Student: The target is bacterial integration host factor subunit alpha.

Target sequence: MTTLTKRKIAEAVSERLGFSVRCSLKLVEALCGEIKAALRSEEKVKIVRFGTFSAKEKGARRCINPVTGEPILIAPRRTVVFHPSRNLKAAVNGRGGLSGTDRSAPRENPLP

Starting binder: SGEERWRLISRRISRRHGVPGAARTVADIVADPELEKRRRERHLSGRQRYRNMERDFARVFEQ

The two are predicted to dock like this:
Amino acid sequence: MTTLTKRKIAEAVSERLGFSVRCSLKLVEALCGEIKAALRSEEKVKIVRFGTFSAKEKGARRCINPVTGEPILIAPRRTVVFHPSRNLKAAVNGRGGLSGTDRSAPRENPLP
Amino acid sequence: SGEERWRLISRRISRRHGVPGAARTVADIVADPELEKRRRERHLSGRQRYRNMERDFARVFEQ
């Protein structure tokens, strides 16, 4: 039951690029920071063949605790939402995703 | 557009760290089926794997 963390990503980056884990972590953190900054500006970040990060305004709700009578103020917050691309979904699914049409029935000639 | 924002982010990261394509490399690593977490999840349904990925990426990039 492993949780994906910036450190786990940095370890993979370190292995792939040959940087120290510390330097790789700075790279990962910088990337995450840039994406968060873009999302604070209400801009989406679309990464070709990967997916789209967006922000969703959540939950500025005033509620009343029926037991205590106290107002429960859930401050408005922005949460990050990730929608994977078709290519990423195919890769994760492990089914012949190279065709790009994973729900298609077999055809005689998929590419003229 | 969202793609234009990514290009700007990519350029900025590459300059700051002196590594061409660094941001793209990180994205590719996170998506890699060989990543330990992805390997550990191979027994799950495709729907559960999608939901885990959505949650993981949103949480990692929100922190």

Tutor: Every structure and binding outcome here is a computational prediction, not a laboratory measurement.

Student: Relative to the starting design, would the binder mutation Met53→Val be expected to raise or lower binding?

Tutor: Lower it, most likely, so the starting design stays. Met53, on the binder's third helix, rests against the target's Leu88 and Val92. Valine only grazes those residues and nearby Phe82 and Pro84, which suggests it is too short to fill this nonpolar patch.

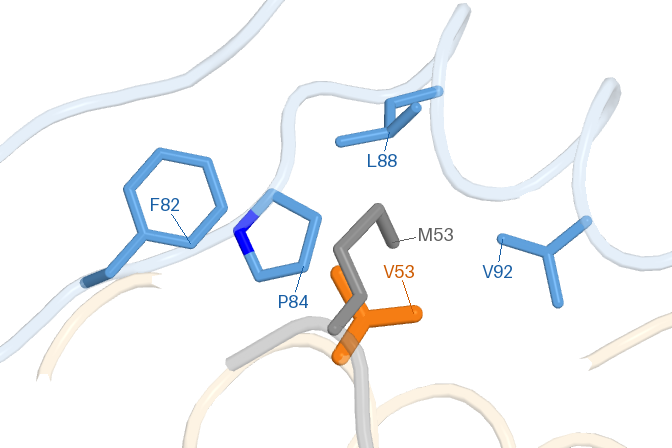
Met53→Val near target Phe82, Pro84, Leu88 and Val92, with the old side chain gray, the new one orange and target residues blue. The close-ups each come from a single predicted structure, whose polar contacts are dashed; the text goes by what most predictions agree on, which may be fewer bonds.

Student: Would Gly2→Asn, Ala31→Val and Leu35→Thr leave it binding any differently?

Tutor: Yes, far more weakly by prediction, so they are dropped. Beforehand, binder Gly2 makes a backbone-to-backbone hydrogen bond with target Lys46, Ala31 lies against target Phe50, and Leu35 skims target Leu4 and Ala12. The variant cannot be placed reliably, so its contacts cannot tell us which mutation hurts.

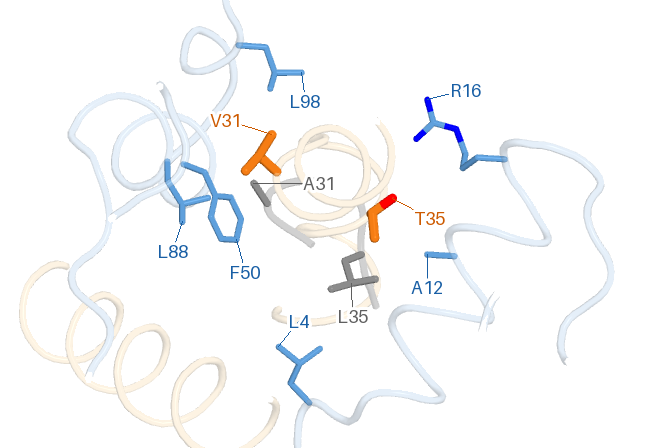
Ala31→Val and Leu35→Thr, with target Leu4, Ala12, Phe50 and Leu88.

Student: Any binding penalty from Ile9→Tyr, Thr25→Trp and Lys37→Thr?

Tutor: Yes, a large predicted penalty. In the starting binder, Ile9 nestles among target Glu34, Ile35 and Val45, Thr25 meets target Leu17, and Lys37 hydrogen-bonds to the backbone of target Thr2. The new aromatic rings may crowd the interface, but the variant has no dependable pose to confirm that.

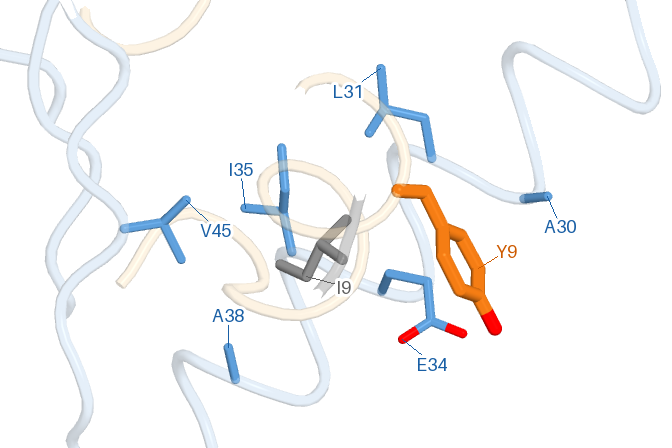
Ile9→Tyr overlaid on the earlier pose, near target Glu34, Ile35 and Val45.

Student: Should I expect Arg16→Lys, Arg49→Thr and Gln63→Val to leave binding intact, or change it?

Tutor: Expect a change, much for the worse. Binder Arg16 has no consistent partner, but Arg49 hydrogen-bonds to target Val92 and Asn93, and Gln63 uses its backbone to bond with target Lys6 and Lys36. Threonine may lack arginine's reach, although the variant's placement is too uncertain to tell.

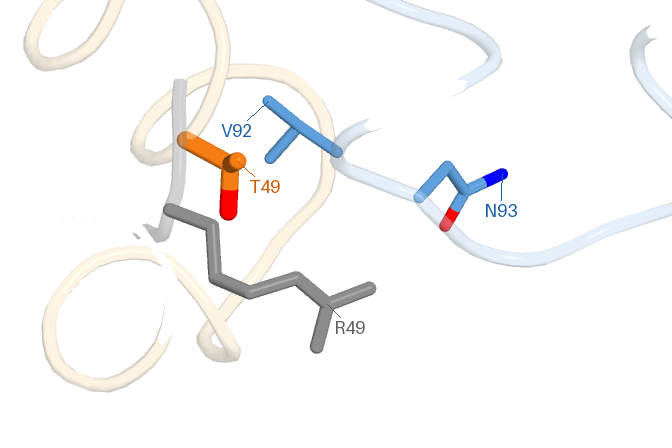
Arg49→Thr overlaid on the earlier pose, beside target Val92 and Asn93.

Student: Would Ala31→Trp with Asp56→Trp be expected to raise or lower binding?

Tutor: Lower it sharply, most likely. Binder Ala31 sits against target Phe50, and Asp56 against target Leu4. Those partners are nonpolar, but there may be no room for the largest side chain at one or both sites. No trustworthy arrangement emerges for this variant.

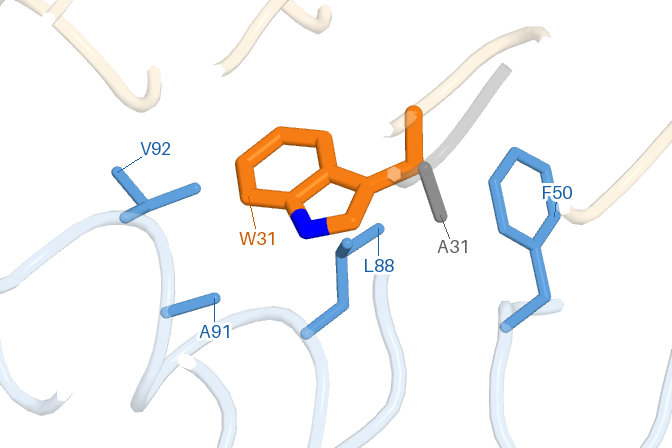
Ala31→Trp with target Phe50, Leu88, Ala91 and Val92.

Student: Would it bind any differently with Ala27→Gly, Asp56→Pro and Phe61→Tyr?

Tutor: Yes, far more weakly in the prediction, with no settled pose. Binder Ala27 normally touches target Phe50, and Phe61 fits among target Leu31, Cys32, Ile35 and Phe53. Glycine and proline tend to destabilize helices, while tyrosine brings a hydroxyl to an oily pocket. Any of these could contribute.

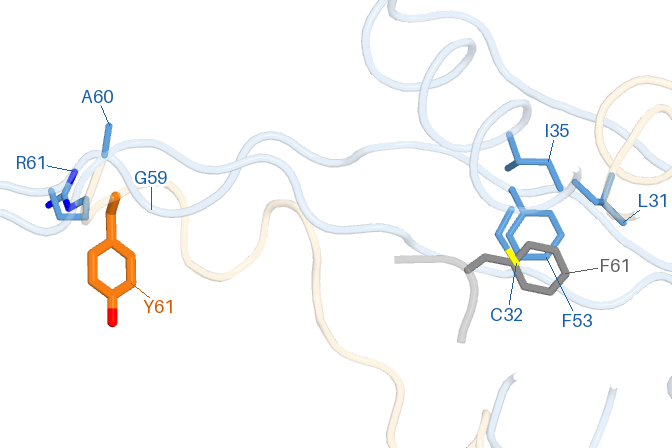
Phe61→Tyr overlaid on the earlier pose, among target Leu31, Cys32, Ile35 and Phe53.

Student: Is there a binding cost to Ile9→Lys, Ile13→Arg and His17→Ser?

Tutor: Yes, a heavy computed cost, so we still keep the starting design. These first-helix residues cover a mostly nonpolar target stripe that includes Leu27, Ala30, Leu31 and Ile35. The variant cannot be positioned with confidence, but charged or small polar groups probably cover that stripe poorly, even with target Glu34 nearby.

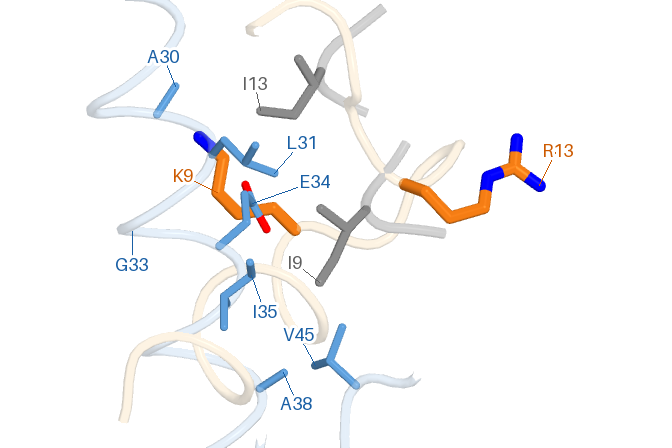
Ile13→Arg and Ile9→Lys overlaid on the earlier pose, near target Ala30, Leu31, Glu34 and Ile35.

Student: Should I expect Ile29→Ala with Phe57→Val to leave binding intact, or change it?

Tutor: Change it for the better, by prediction, making this the best design so far. Binder Ala29 keeps target Ala12 and Val13 but lets go of Arg16. Binder Val57 keeps target Phe53 and Phe82 but gives up Leu4 and Phe50. Meanwhile, binder His17, Thr25 and Val26 gain contact with target Ala30, Arg16 and Val28, respectively. Less bulk may let the helices settle better, though neither mutation can take the credit alone.

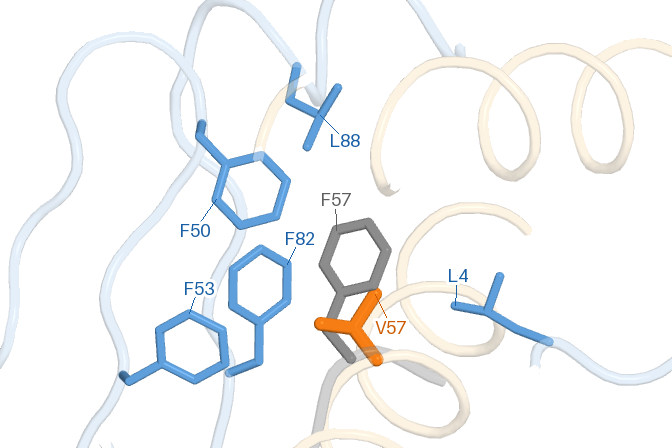
Phe57→Val with target Leu4, Phe50, Phe53 and Phe82.

Student: Relative to that design, would Arg24→Phe, Tyr50→Asp and Gln63→Glu be expected to raise or lower binding?

Tutor: Lower it greatly, most likely, so they are set aside. Binder Arg24 hydrogen-bonds to the backbone of target Val48, which a phenylalanine side chain cannot do. Binder Tyr50 leans on target Lys89, and aspartate offers less surface for that. Both explanations are tentative, since the variant's position is unresolved.

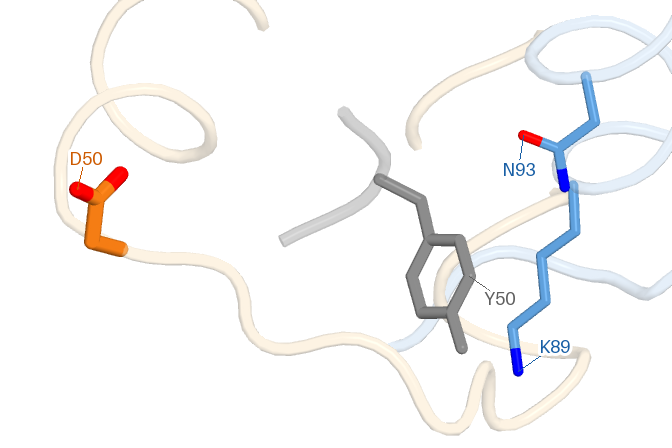
Tyr50→Asp overlaid on the earlier pose, beside target Lys89 and Asn93.

Student: Would the Arg38→Ala variant bind any differently from the best design so far?

Tutor: Yes, more strongly as modelled, and it is carried forward. Arg38, on the binder's second helix, only brushes target Val92, whereas alanine sits snugly against it. A methyl group probably suits that nonpolar spot better than a long charged chain. Binder Ala27 also gains target Ile47, while Ala31 loses target Phe50.

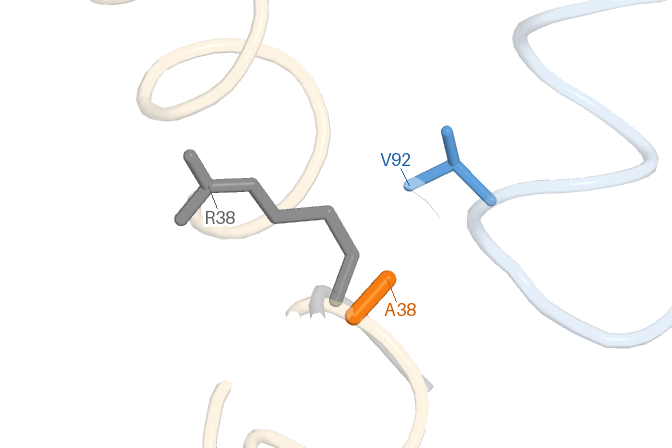
Arg38→Ala beside target Val92.

Student: Any penalty from Val26→Ile, Gly46→Ala and Glu62→Ser?

Tutor: None predicted, and no bonus either, so this step is not kept. Binder Ile26 meets the same target residues as valine: Val13, Leu27, Val28 and Leu31. Position 46 still hardly reaches target Asn93. Ser62 stays against target Val80 but loses glutamate's hydrogen bond to its backbone.

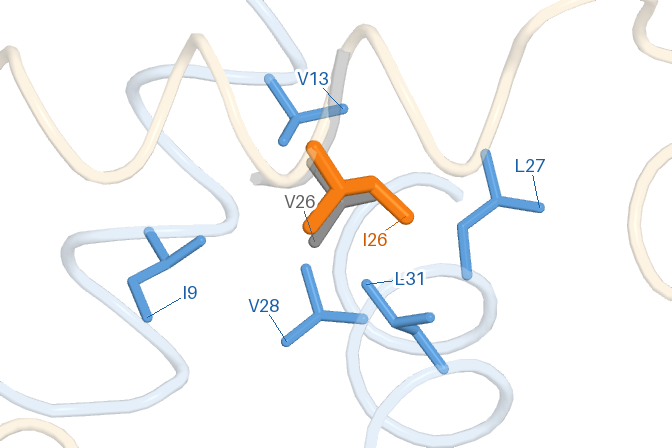
Val26→Ile among target Val13, Leu27, Val28 and Leu31.

Student: Should I expect Arg24→His, Ala29→Val and Gln63→Met to preserve binding, or change it?

Tutor: Expect a large change for the worse, so none is kept. Binder His24 loses the hydrogen bond to target Val48, and Met63 loses those to target Lys6 and Lys36. Val29 adds contact with target Ile9 and Arg16, yet binder Val26 parts from target Val13 and Leu27. Lost polar anchors and a displaced helix may both matter.

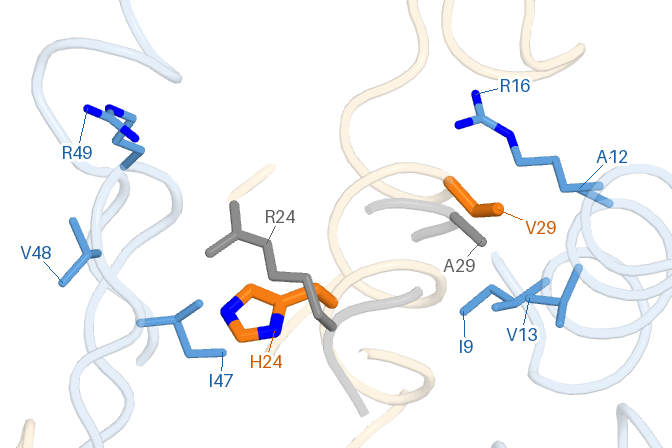
Ala29→Val and Arg24→His, with target Ile9, Ala12, Val13, Arg16 and Val48.

Student: Would Asp28→Pro with Phe61→Leu be expected to raise or lower binding?

Tutor: Lower it steeply, most likely, and both are discarded. Binder Asp28 scarcely meets target Arg16, but proline could distort the second helix. Leucine may also underfill Phe61's pocket between target Leu31, Cys32, Ile35 and Phe53. The variant has no reliable placement, and the two effects cannot be separated.

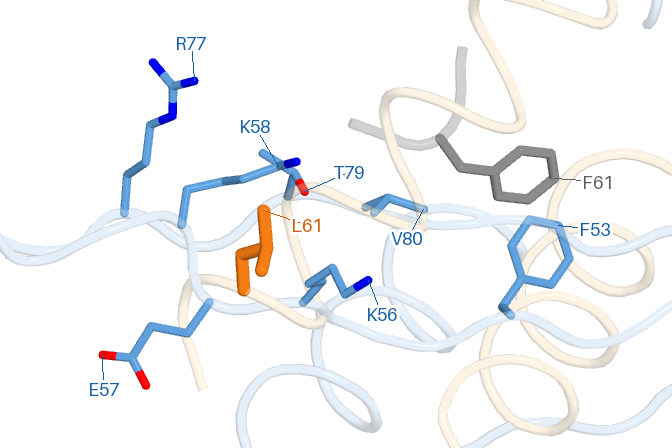
Phe61→Leu overlaid on the earlier pose, with target Phe53, Lys56, Thr79 and Val80.

Student: Would Pro33→Leu, Tyr50→Ile and Glu62→Ser make any difference to binding?

Tutor: Yes, predicted binding is stronger, and this becomes the best design so far. Where binder Pro33 touches target Leu4, leucine also reaches Lys8 and Ile9. Ile50 keeps contact with target Lys89, and Ser62 with target Val80, minus the hydrogen bond. Other contacts shift too: binder Ala31 regains target Phe50, while Ala27 loses target Ile47. Leucine's reach and preference for helices plausibly help, but this step does not isolate it.

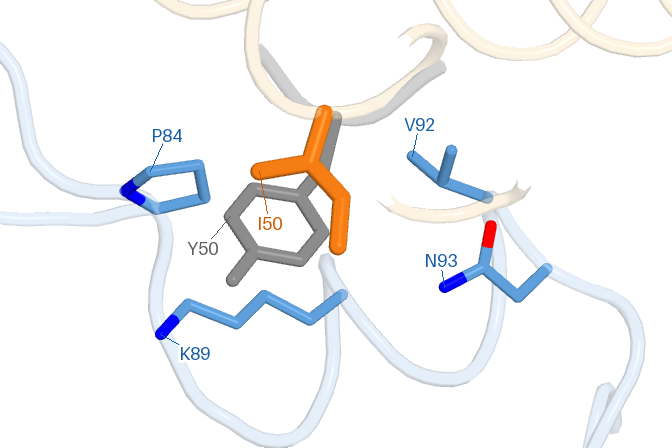
Tyr50→Ile with target Pro84, Lys89, Val92 and Asn93.

Student: Any binding penalty from Glu3→Tyr?

Tutor: None is predicted, nor any bonus, so Glu3 stays. The binder's glutamate forms a salt bridge with target Lys46, whereas tyrosine lies against both Lys46 and Val48. The added packing may offset the lost charge pair.

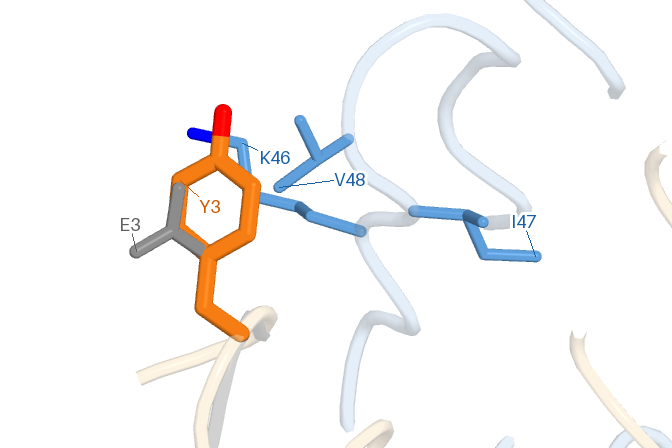
Glu3→Tyr beside target Lys46, Ile47 and Val48.

Student: Should I expect Trp6→Tyr, Lys37→Tyr and Glu54→Met to leave binding intact, or change it?

Tutor: Leave it intact, by prediction, so they are not adopted. Binder Tyr6 keeps target Val45 and Ile47 but loses Leu31. Tyr37 spreads over target Thr2, Thr3 and Leu4, where lysine only skims Thr2. Met54 meets target Pro84, as glutamate does. Gains and losses may cancel.

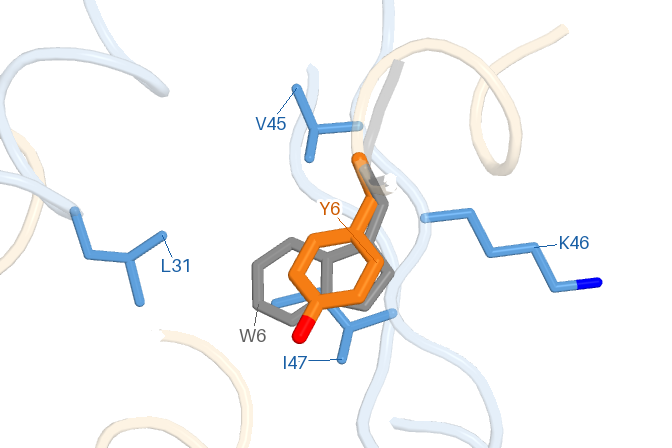
Trp6→Tyr with target Leu31, Val45, Lys46 and Ile47.

Student: Which design ranks best overall?

Tutor: The one carrying Ile29→Ala, Pro33→Leu, Arg38→Ala, Tyr50→Ile, Phe57→Val and Glu62→Ser. Its predicted binding is far better than the starting design's, and its interface is modelled with confidence.

Its sequence: SGEERWRLISRRISRRHGVPGAARTVADAVADLELEKARRERHLSGRQRIRNMERDVARVFSQ

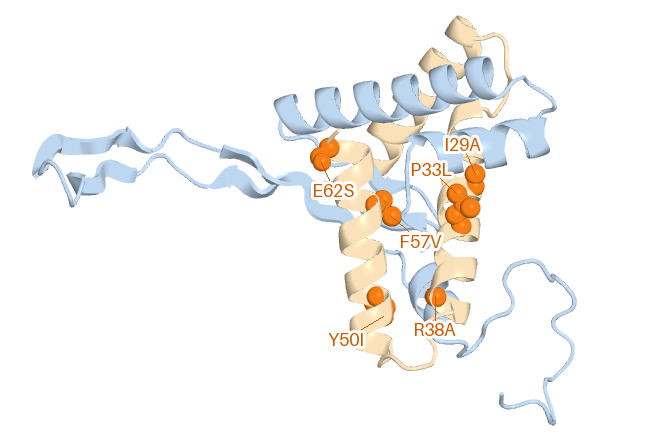
The final complex, with the target pale blue, the binder pale orange and side chains that differ from the start as orange spheres.

Student: What does this target want from a binder?

Tutor: The predictions favor a broad nonpolar face across all three binder helices. On the first, Trp6, Ile9 and Ile13 cover target Leu31, Ile35, Val45 and Ile47. On the second, Val26 and Val30 meet target Val13, Leu27 and Phe50, while Leu33 reaches target Leu4 and Ile9. On the third, the long Met53 spans the patch around target Leu88, and aromatic Phe61 sits between target Ile35 and Phe53.

The favored design also keeps polar anchors. Binder Arg24 bonds to the backbone of target Val48, Arg49 to target Asn93, and Gln63's backbone to target Lys6 and Lys36. Binder Arg5, Arg12 and Asp32 pair with target Glu43, Glu34 and Arg16, respectively, whereas the salt bridge from binder Glu3 appears replaceable.

Smaller side chains are favored at binder position 38, and at 29 and 57 as a pair, but shortening Met53 to valine is disfavored. The other warnings are less certain because they come from combined mutations: avoid charges at binder positions 9 and 13, prolines within the helices, bulky rings at 9, 25, 31 and 56, and replacing Arg24, Phe61 or Gln63.